The target is a PUA domain-containing protein from Sulfolobaceae, and the binder is a nanobody. Residue numbers count straight along each chain.

Target: MKEFVTYPEKVSEFDFFYLKNIFAYQFGYDIADCVFDNSNSFFIQRSINTNRIRNILIDNNLFLVLRAQDNLFSLTLDSAKKIKMCSKPPRFRVIIPYDIAKVVRYSGNVFAKHVIEVDKSLRAGDQVIVVDSDDNIVAVGRLKLSAEEIIEYKRGVAVIVKERNKNEGNP
Starting nanobody: EVQLVESGGGQVETGGSLRLSCQASGSIYPISVMAWFRQRPGKEREFVATIDISSGSTTYGSSVKGRFTISRDNAKSTVYLQMNSLKPEDTAVYYCYAETEYDPSWGQGTQVTVSS

Computed backbone of the complex, before any changes:
């Protein structure tokens, strides 16, 4: 279902701190300060139907999506990169082998048996950054199994991939 | 669990062609992704090609792009790797890989040897 959004507008001071607080709840205050600490101009788009904030933009690129159902963020590759820069592995990460990452960049999901390490605080439904063994972003997605389940079961889909980083750099 | 059986390996001269097959069986769930990997002697396993079974979308490793083609026959639950313009550096054990919604599986591998 398509959702129509407004033309981008510069975020107000009130909405900036509102969004930062949601982000801090979801990802921690230290990461939120790092991600929302810059002088970059954030823009927002609102749902035309509800007037709720929907999209957060940096430099005309989608940075975050605010979900209507739970008022939490879905990540993009750009916001995942920023979270990665603002944190150390394995925080908010699922780590997979380099060769398996090549498949995941283009198709499929992440399976629990391939997970080298995962942030132990994560629960099913959480947004997660899939990285290879060198901490390069492979994908972003939603955790289907909690970190505890991934470690204990070592079976089934661990991450449902939502956006893939097809930019591999060098072969 | 999905069982993967590779075939079509063998010895071929430089510049030649070879076609690998991987037949999947024993899965109660649809296969969503299939891929080929290879491992050269003394080297780490490396990605060769992948195909999304539903869309048919394909992707290749840089060292084989333009020379290798992955394709599928969904009716036979089989994926092929057509290898053209073979070089000695293509000598490796080639492994089939498959994913369902629940589990990935690996084949036992098939040897490809490219002689000068």

All structures here are computed, and the binding changes are a model's judgement of those predicted interfaces, not measurements.

The edit T100D replaced a neutral threonine in the third CDR loop with a charged aspartate. It ranked about the same as the starting design, which stayed the template. Both side chains made only slight contact with the target's Phe111, so the swap itself had little to act on. The modelled pose did shift: the binder's Val33 lost its packing on the target's Ser107, while its Glu44 gained a salt bridge with the target's Lys102. These changes seem to have roughly cancelled out.

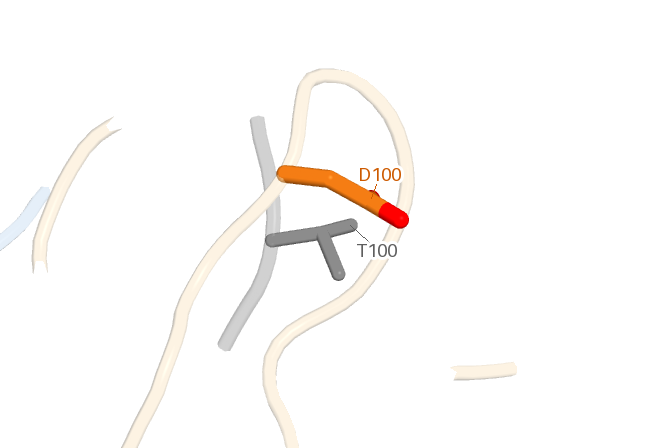
T100D in close-up, with the old side chain in gray and the new one in orange; no target residue is close enough to be drawn. Only one of the repeated predictions is pictured each time, with dashes for its possible hydrogen bonds; the text goes by what most predictions agree on, which may be fewer bonds.

D103S changed another position in the third CDR loop, from aspartate to the small, neutral serine. The variant was predicted to bind far more weakly, and the template was kept. Asp103 had sat lightly against the target's Phe111, Arg155 and Gly156; with serine, the model could not place the loop reliably. A likely reason is the loss of a negative charge beside the positively charged Arg155.

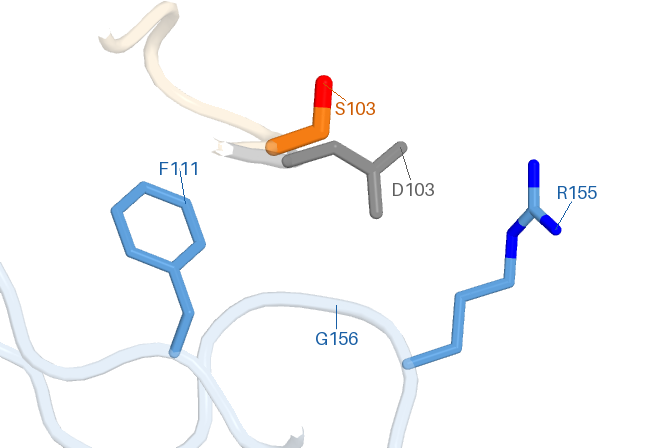
D103S in close-up, with the target's Phe111, Arg155 and Gly156.

D103Y put a large aromatic side chain at the same position. Computed binding went down sharply, and the template did not change. Again no trustworthy placement emerged, so there are no new contacts to read. Tyrosine is much bigger than serine but equally uncharged, which fits the idea that the charge of Asp103 mattered more than its size.

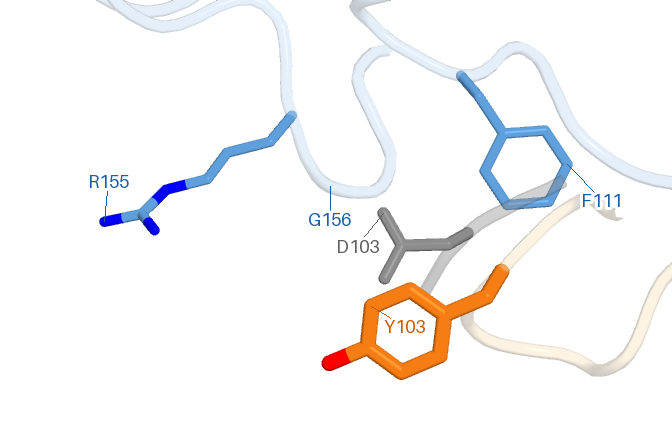
D103Y in close-up, with the target's Phe111, Arg155 and Gly156.

D52E/Y97D/D103Y/P104D combined one edit in the second CDR loop (Asp52) with three in the third. It ranked far worse, leaving the template in place. In the template, Tyr97 packed on the target's His114, and Pro104 packed on Phe111, Lys113 and His114; the variant had no dependable pose to compare. D103Y had already done similar harm alone, so the parts played by the other three edits remain unknown.

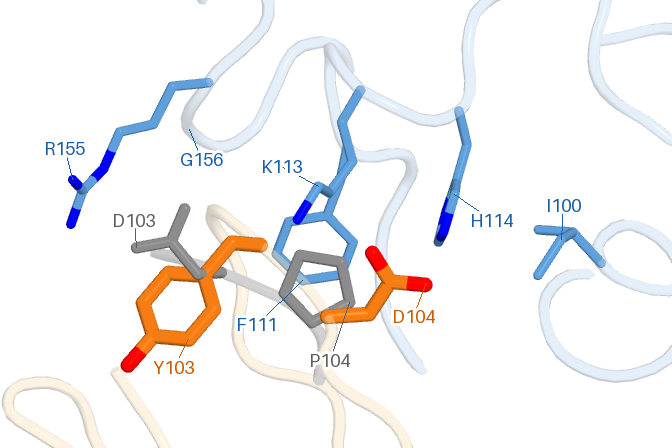
P104D and D103Y, with the variant laid onto the template's pose, beside the target's Ile100, Phe111, Lys113, His114, Arg155 and Gly156.

A35V added a little bulk to a small hydrophobic residue in the first CDR loop. The variant was predicted to bind more weakly and was not carried forward. Ala35 had lightly touched the target's Val103, whereas Val35 lightly touched Ser107. The pose moved much as it had with T100D, including the loss of Val33's packing on Ser107. Since T100D paid no clear price for that movement, the contacts alone don't explain this result.

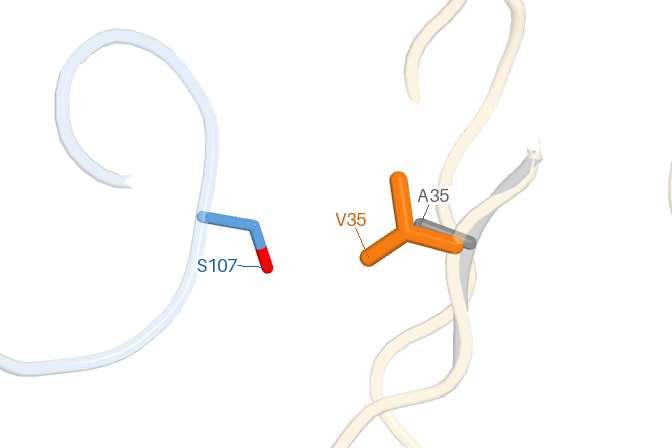
A35V, with the old binder laid onto the new pose, beside the target's Ser107.

D52I/Y97W/Y102V/D103Y changed Asp52 in the second CDR loop and three residues in the third. Computed binding went down by a large margin, so the template stood. Tyr97's packing on the target's His114 and Tyr102's light contacts with Phe111, Gly156 and Val157 could not be traced in the variant, whose placement was unreliable. D103Y was present once more and is enough to account for a large loss; the effects of isoleucine, tryptophan and valine can't be separated from it.

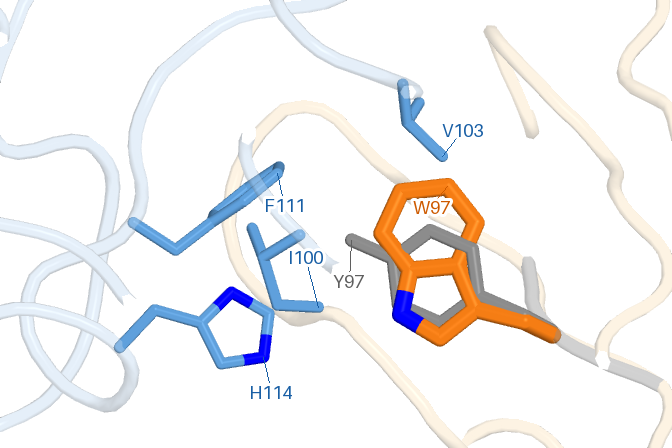
Y97W, with the variant laid onto the template's pose, beside the target's Ile100, Val103, Phe111 and His114.

T58G/T100D/Y102L/P104A changed one residue in the second CDR loop and three in the third. It ranked better than the starting design and became the template. Ala104 kept the packing on the target's Phe111 and gave up side-chain packing on Lys113 and His114, but its backbone now hydrogen-bonded to Lys113. Proline's backbone is less able to hydrogen-bond than alanine's, which may explain that new contact. Elsewhere, the side chain of Glu99 gained a hydrogen bond to the backbone of the target's Asn109, Asp103 formed a salt bridge with Lys113, and Trp106 hydrogen-bonded to His114. T100D had been neutral alone; the gain can't be divided among the other edits.

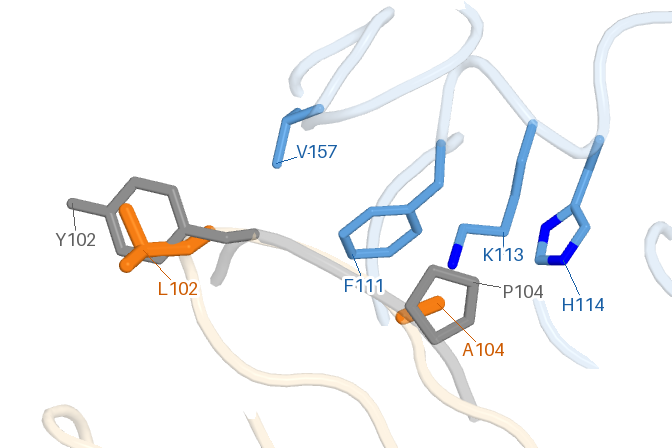
P104A and Y102L in close-up, with the target's Phe111, Lys113, His114 and Val157.

D100E/L102F/D103S/A104E altered four positions in the third CDR loop. The variant was predicted to bind far more weakly than the new template, which was retained. Before the edits, Asp103 held salt bridges with the target's Lys113 and Arg155 and a side-chain hydrogen bond to the backbone of Gly156. Serine has no charge with which to form those salt bridges, and the variant's pose was not reliable. D103S had also failed alone in the starting design, so the other three edits can't be judged here.

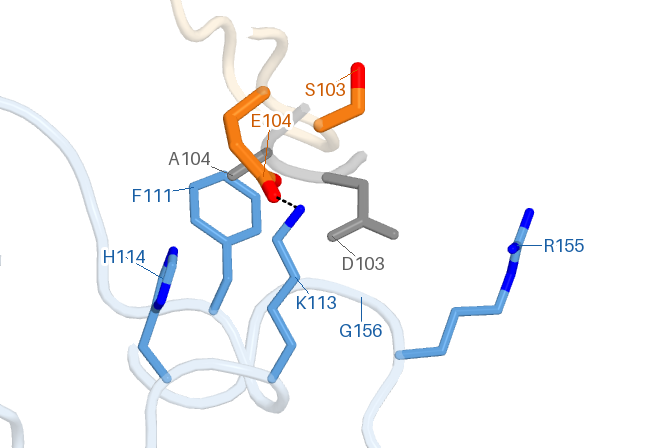
A104E and D103S in close-up, with the target's Phe111, Lys113, His114, Arg155 and Gly156.

A104Y replaced the small Ala104 with a large aromatic residue. It ranked far worse, and the template was unchanged. On paper the new side chain did more, packing on the target's Phe111, Lys113 and His114 and hydrogen-bonding to His114. But the backbone hydrogen bond to Lys113 disappeared, the pose shifted, and Phe37 lost its packing on Asp99 and Ile100. Tyrosine's bulk probably fitted poorly here, though the contact changes don't fully account for so large a drop.

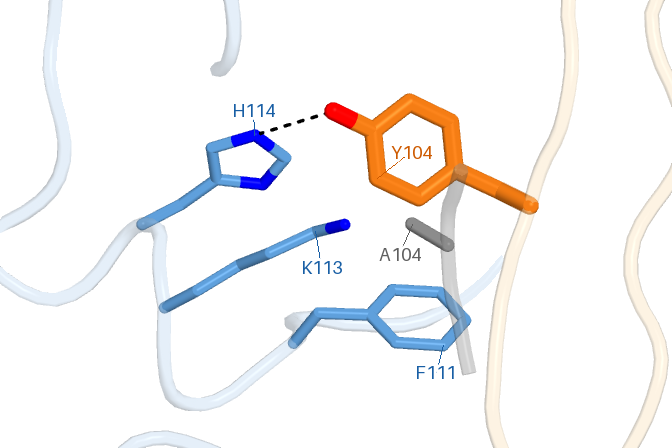
A104Y in close-up, with the target's Phe111, Lys113 and His114.

D52H exchanged an acidic residue in the second CDR loop for histidine. Computed binding went up, and this variant became the template. Asp52 had no steady contact with the target, while His52 lay lightly against Tyr106. Around it, Thr50 now packed on Tyr106, and the backbones of Ser57 and Gly58 hydrogen-bonded to that same residue. The salt bridge from Asp103 to Arg155 was lost, but the one to Lys113 remained. Histidine's aromatic ring may simply suit the neighborhood of a tyrosine better than a charged aspartate does.

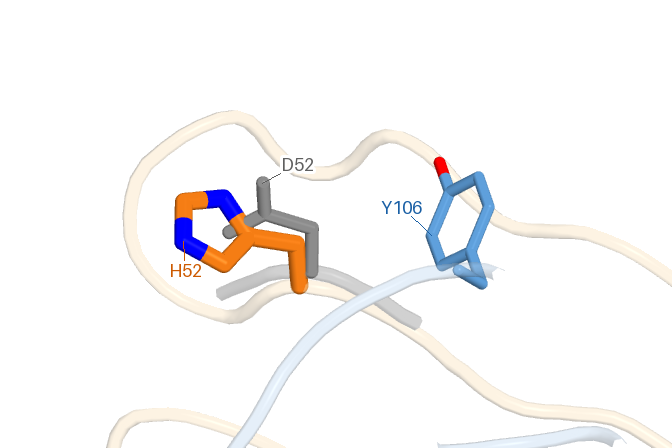
D52H in close-up, with the target's Tyr106.

E99M swapped a charged residue in the third CDR loop for a flexible hydrophobic one. The variant ranked far worse, so the template stayed. Glu99 had packed on the target's Phe111 and, through its side chain, hydrogen-bonded to the backbone of Asn109. Met99 packed on Ile100, Phe111 and His114 but could not replace that hydrogen bond. The pose also moved, and Arg45 lost its salt bridge with Asp99. The extra greasy contact apparently did not repay the lost polar ones.

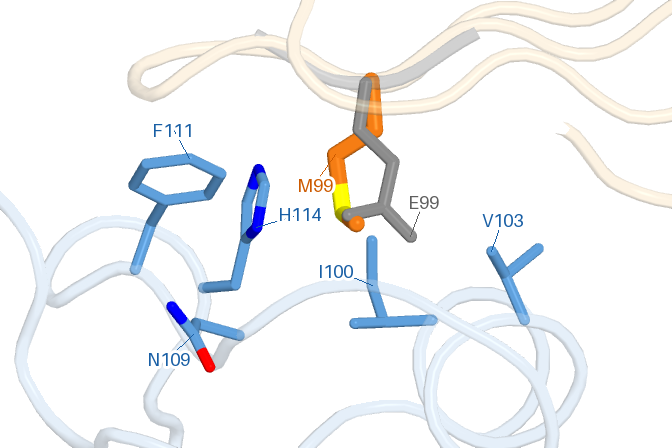
E99M, with the old binder laid onto the new pose, beside the target's Ile100, Val103, Asn109, Phe111 and His114.

E99L tested a branched hydrophobic side chain at the same position. It was predicted to bind far more weakly, and the template was not replaced. Leu99 packed on the target's Val103 and His114, leaving both Phe111 and the backbone of Asn109. The pose shift again cost the salt bridge between the binder's Arg45 and the target's Asp99. As with methionine, a side chain unable to hydrogen-bond seems a poor substitute for glutamate.

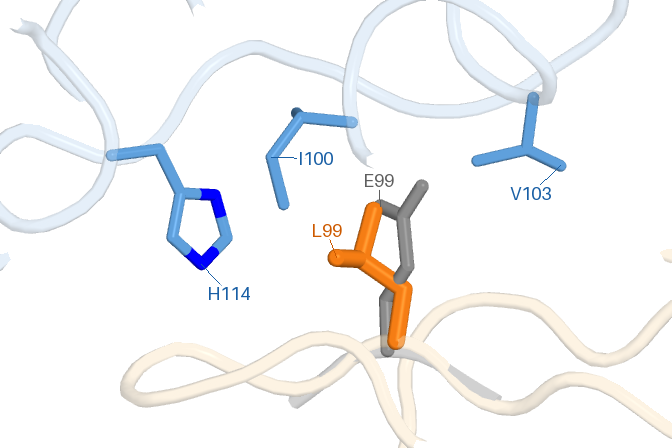
E99L, with the old binder laid onto the new pose, beside the target's Ile100, Val103 and His114.

D103Q kept a polar side chain at position 103 but removed its charge. Computed binding went down, and the edit was dropped. Asp103's salt bridge with the target's Lys113 and its hydrogen bond to the backbone of Gly156 were both gone, leaving Gln103 with only slight contact with Phe111. Neutral glutamine cannot form a salt bridge, which probably explains much of the loss.

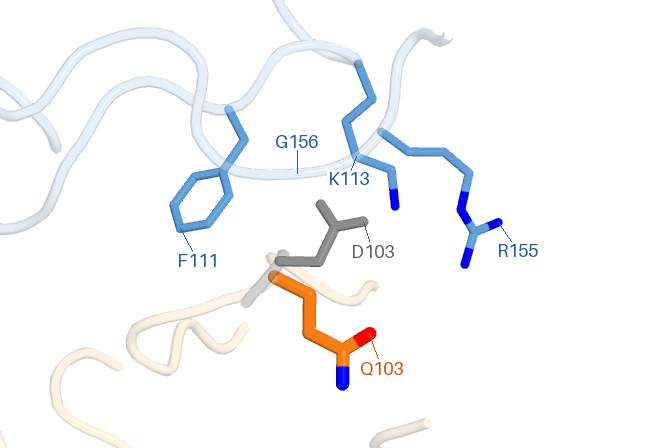
D103Q in close-up, with the target's Phe111, Lys113, Arg155 and Gly156.

G58N/L102A/D103T/A104N changed one residue in the second CDR loop and three in the third. The variant ranked far worse than the template, which was kept. At stake were the backbone hydrogen bonds from Gly58 to the target's Tyr106 and from Ala104 to Lys113, along with Asp103's salt bridge to Lys113; no reliable pose showed what became of them. Threonine, like every other replacement tried at 103, lacks the negative charge, but the blame can't be assigned to one edit.

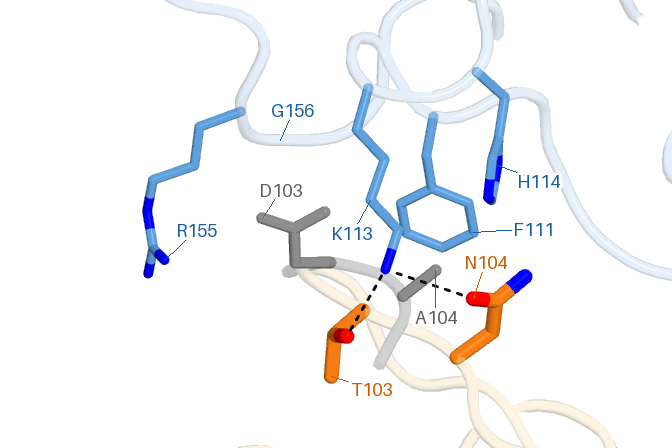
A104N and D103T in close-up, with the target's Phe111, Lys113, His114, Arg155 and Gly156.

T59L put a larger, fully hydrophobic side chain in the second CDR loop. It ranked level with the template, which therefore stayed as it was. Thr59 and Leu59 both packed on the target's Tyr106, so the main contact survived. This spot appears to accept either side chain.

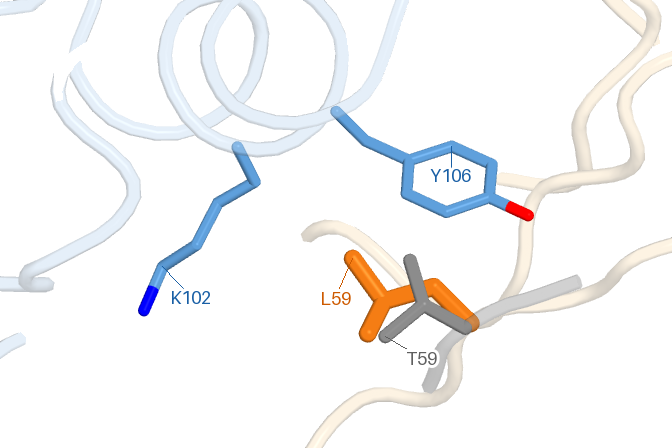
T59L in close-up, with the target's Lys102 and Tyr106.

T50Q lengthened a small polar side chain in the second CDR loop. The variant was predicted to bind far more weakly, and the template remained. Thr50 had packed on the target's Tyr106; Gln50 could not be placed with any confidence. The longer side chain may not fit in the space threonine fills, although without a dependable pose this is only a guess.

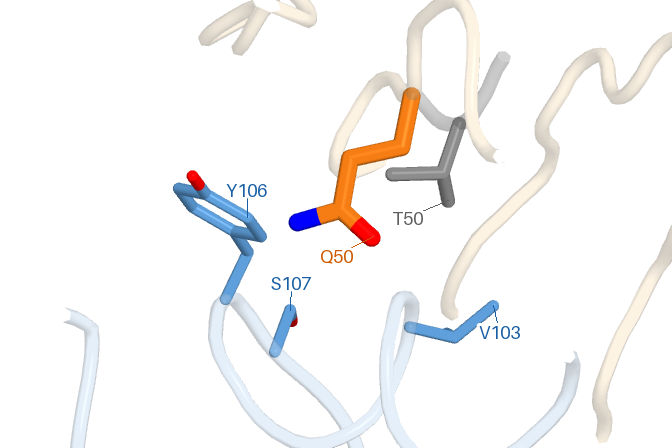
T50Q in close-up, with the target's Val103, Tyr106 and Ser107.

E99T replaced Glu99 with a shorter, neutral, but still polar residue. Computed binding went down heavily, and the template held. Thr99 still packed on the target's Phe111 but lost the side-chain hydrogen bond to the backbone of Asn109. Nearby, Tyr97 lost its packing on His114, Trp106 its hydrogen bond to His114, and Asp103 its hydrogen bond to the backbone of Gly156. Threonine is probably too short to do glutamate's job.

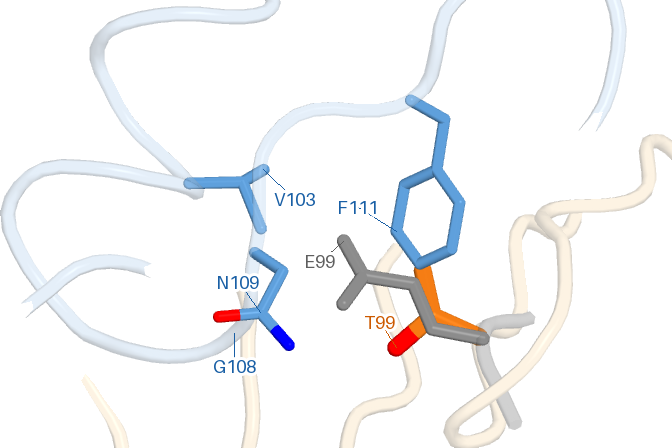
E99T in close-up, with the target's Val103, Gly108, Asn109 and Phe111.

The best design overall was therefore the starting nanobody carrying D52H/T58G/T100D/Y102L/P104A. It ranked far better than the start, with a confidently predicted interface.

Final nanobody: EVQLVESGGGQVETGGSLRLSCQASGSIYPISVMAWFRQRPGKEREFVATIHISSGSGTYGSSVKGRFTISRDNAKSTVYLQMNSLKPEDTAVYYCYAEDELDASWGQGTQVTVSS

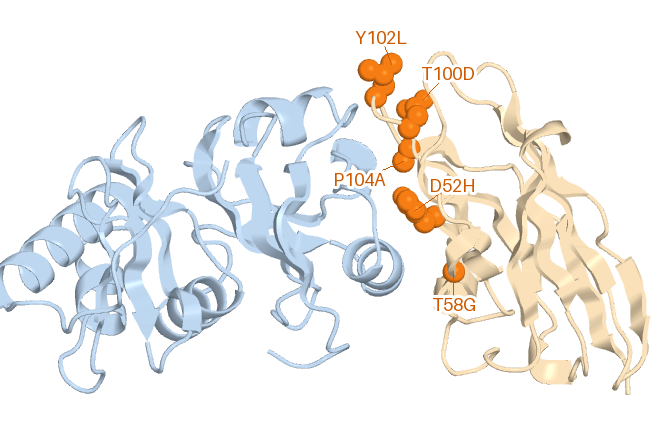
The whole final complex, with the target in pale blue, the binder in pale orange and the side chains that differ from the start as orange spheres.

For this target, the predictions favor a third CDR loop that pairs acidic side chains with small ones. Position 103 wants aspartate, which reaches the target's Lys113 and the backbone of Gly156; every neutral replacement ranked worse, alone or in combination. Position 99 wants glutamate, since methionine, leucine and threonine all lost the hydrogen bond to Asn109 and ranked far worse. At 104, alanine looks suitable and tyrosine too large, but alanine's own benefit was never isolated.

The second CDR loop works around the target's Tyr106. Histidine is favored at 52, and threonine over glutamine at 50, while 59 takes threonine or leucine. Glycine at 58 and leucine at 102 arrived as part of a successful combination, so their separate value is unproven. In the first CDR loop, alanine is preferred to valine at 35.

Phe37, Arg45, Phe47 and Trp106 also support the modelled interface, through hydrophobic packing and a salt bridge to the target's Asp99, but they were never varied. The main things to avoid are removing the charge at 103 or 99, and judging an edit by its number of contacts: A104Y and E99M both gained packing, yet were predicted to bind far more weakly.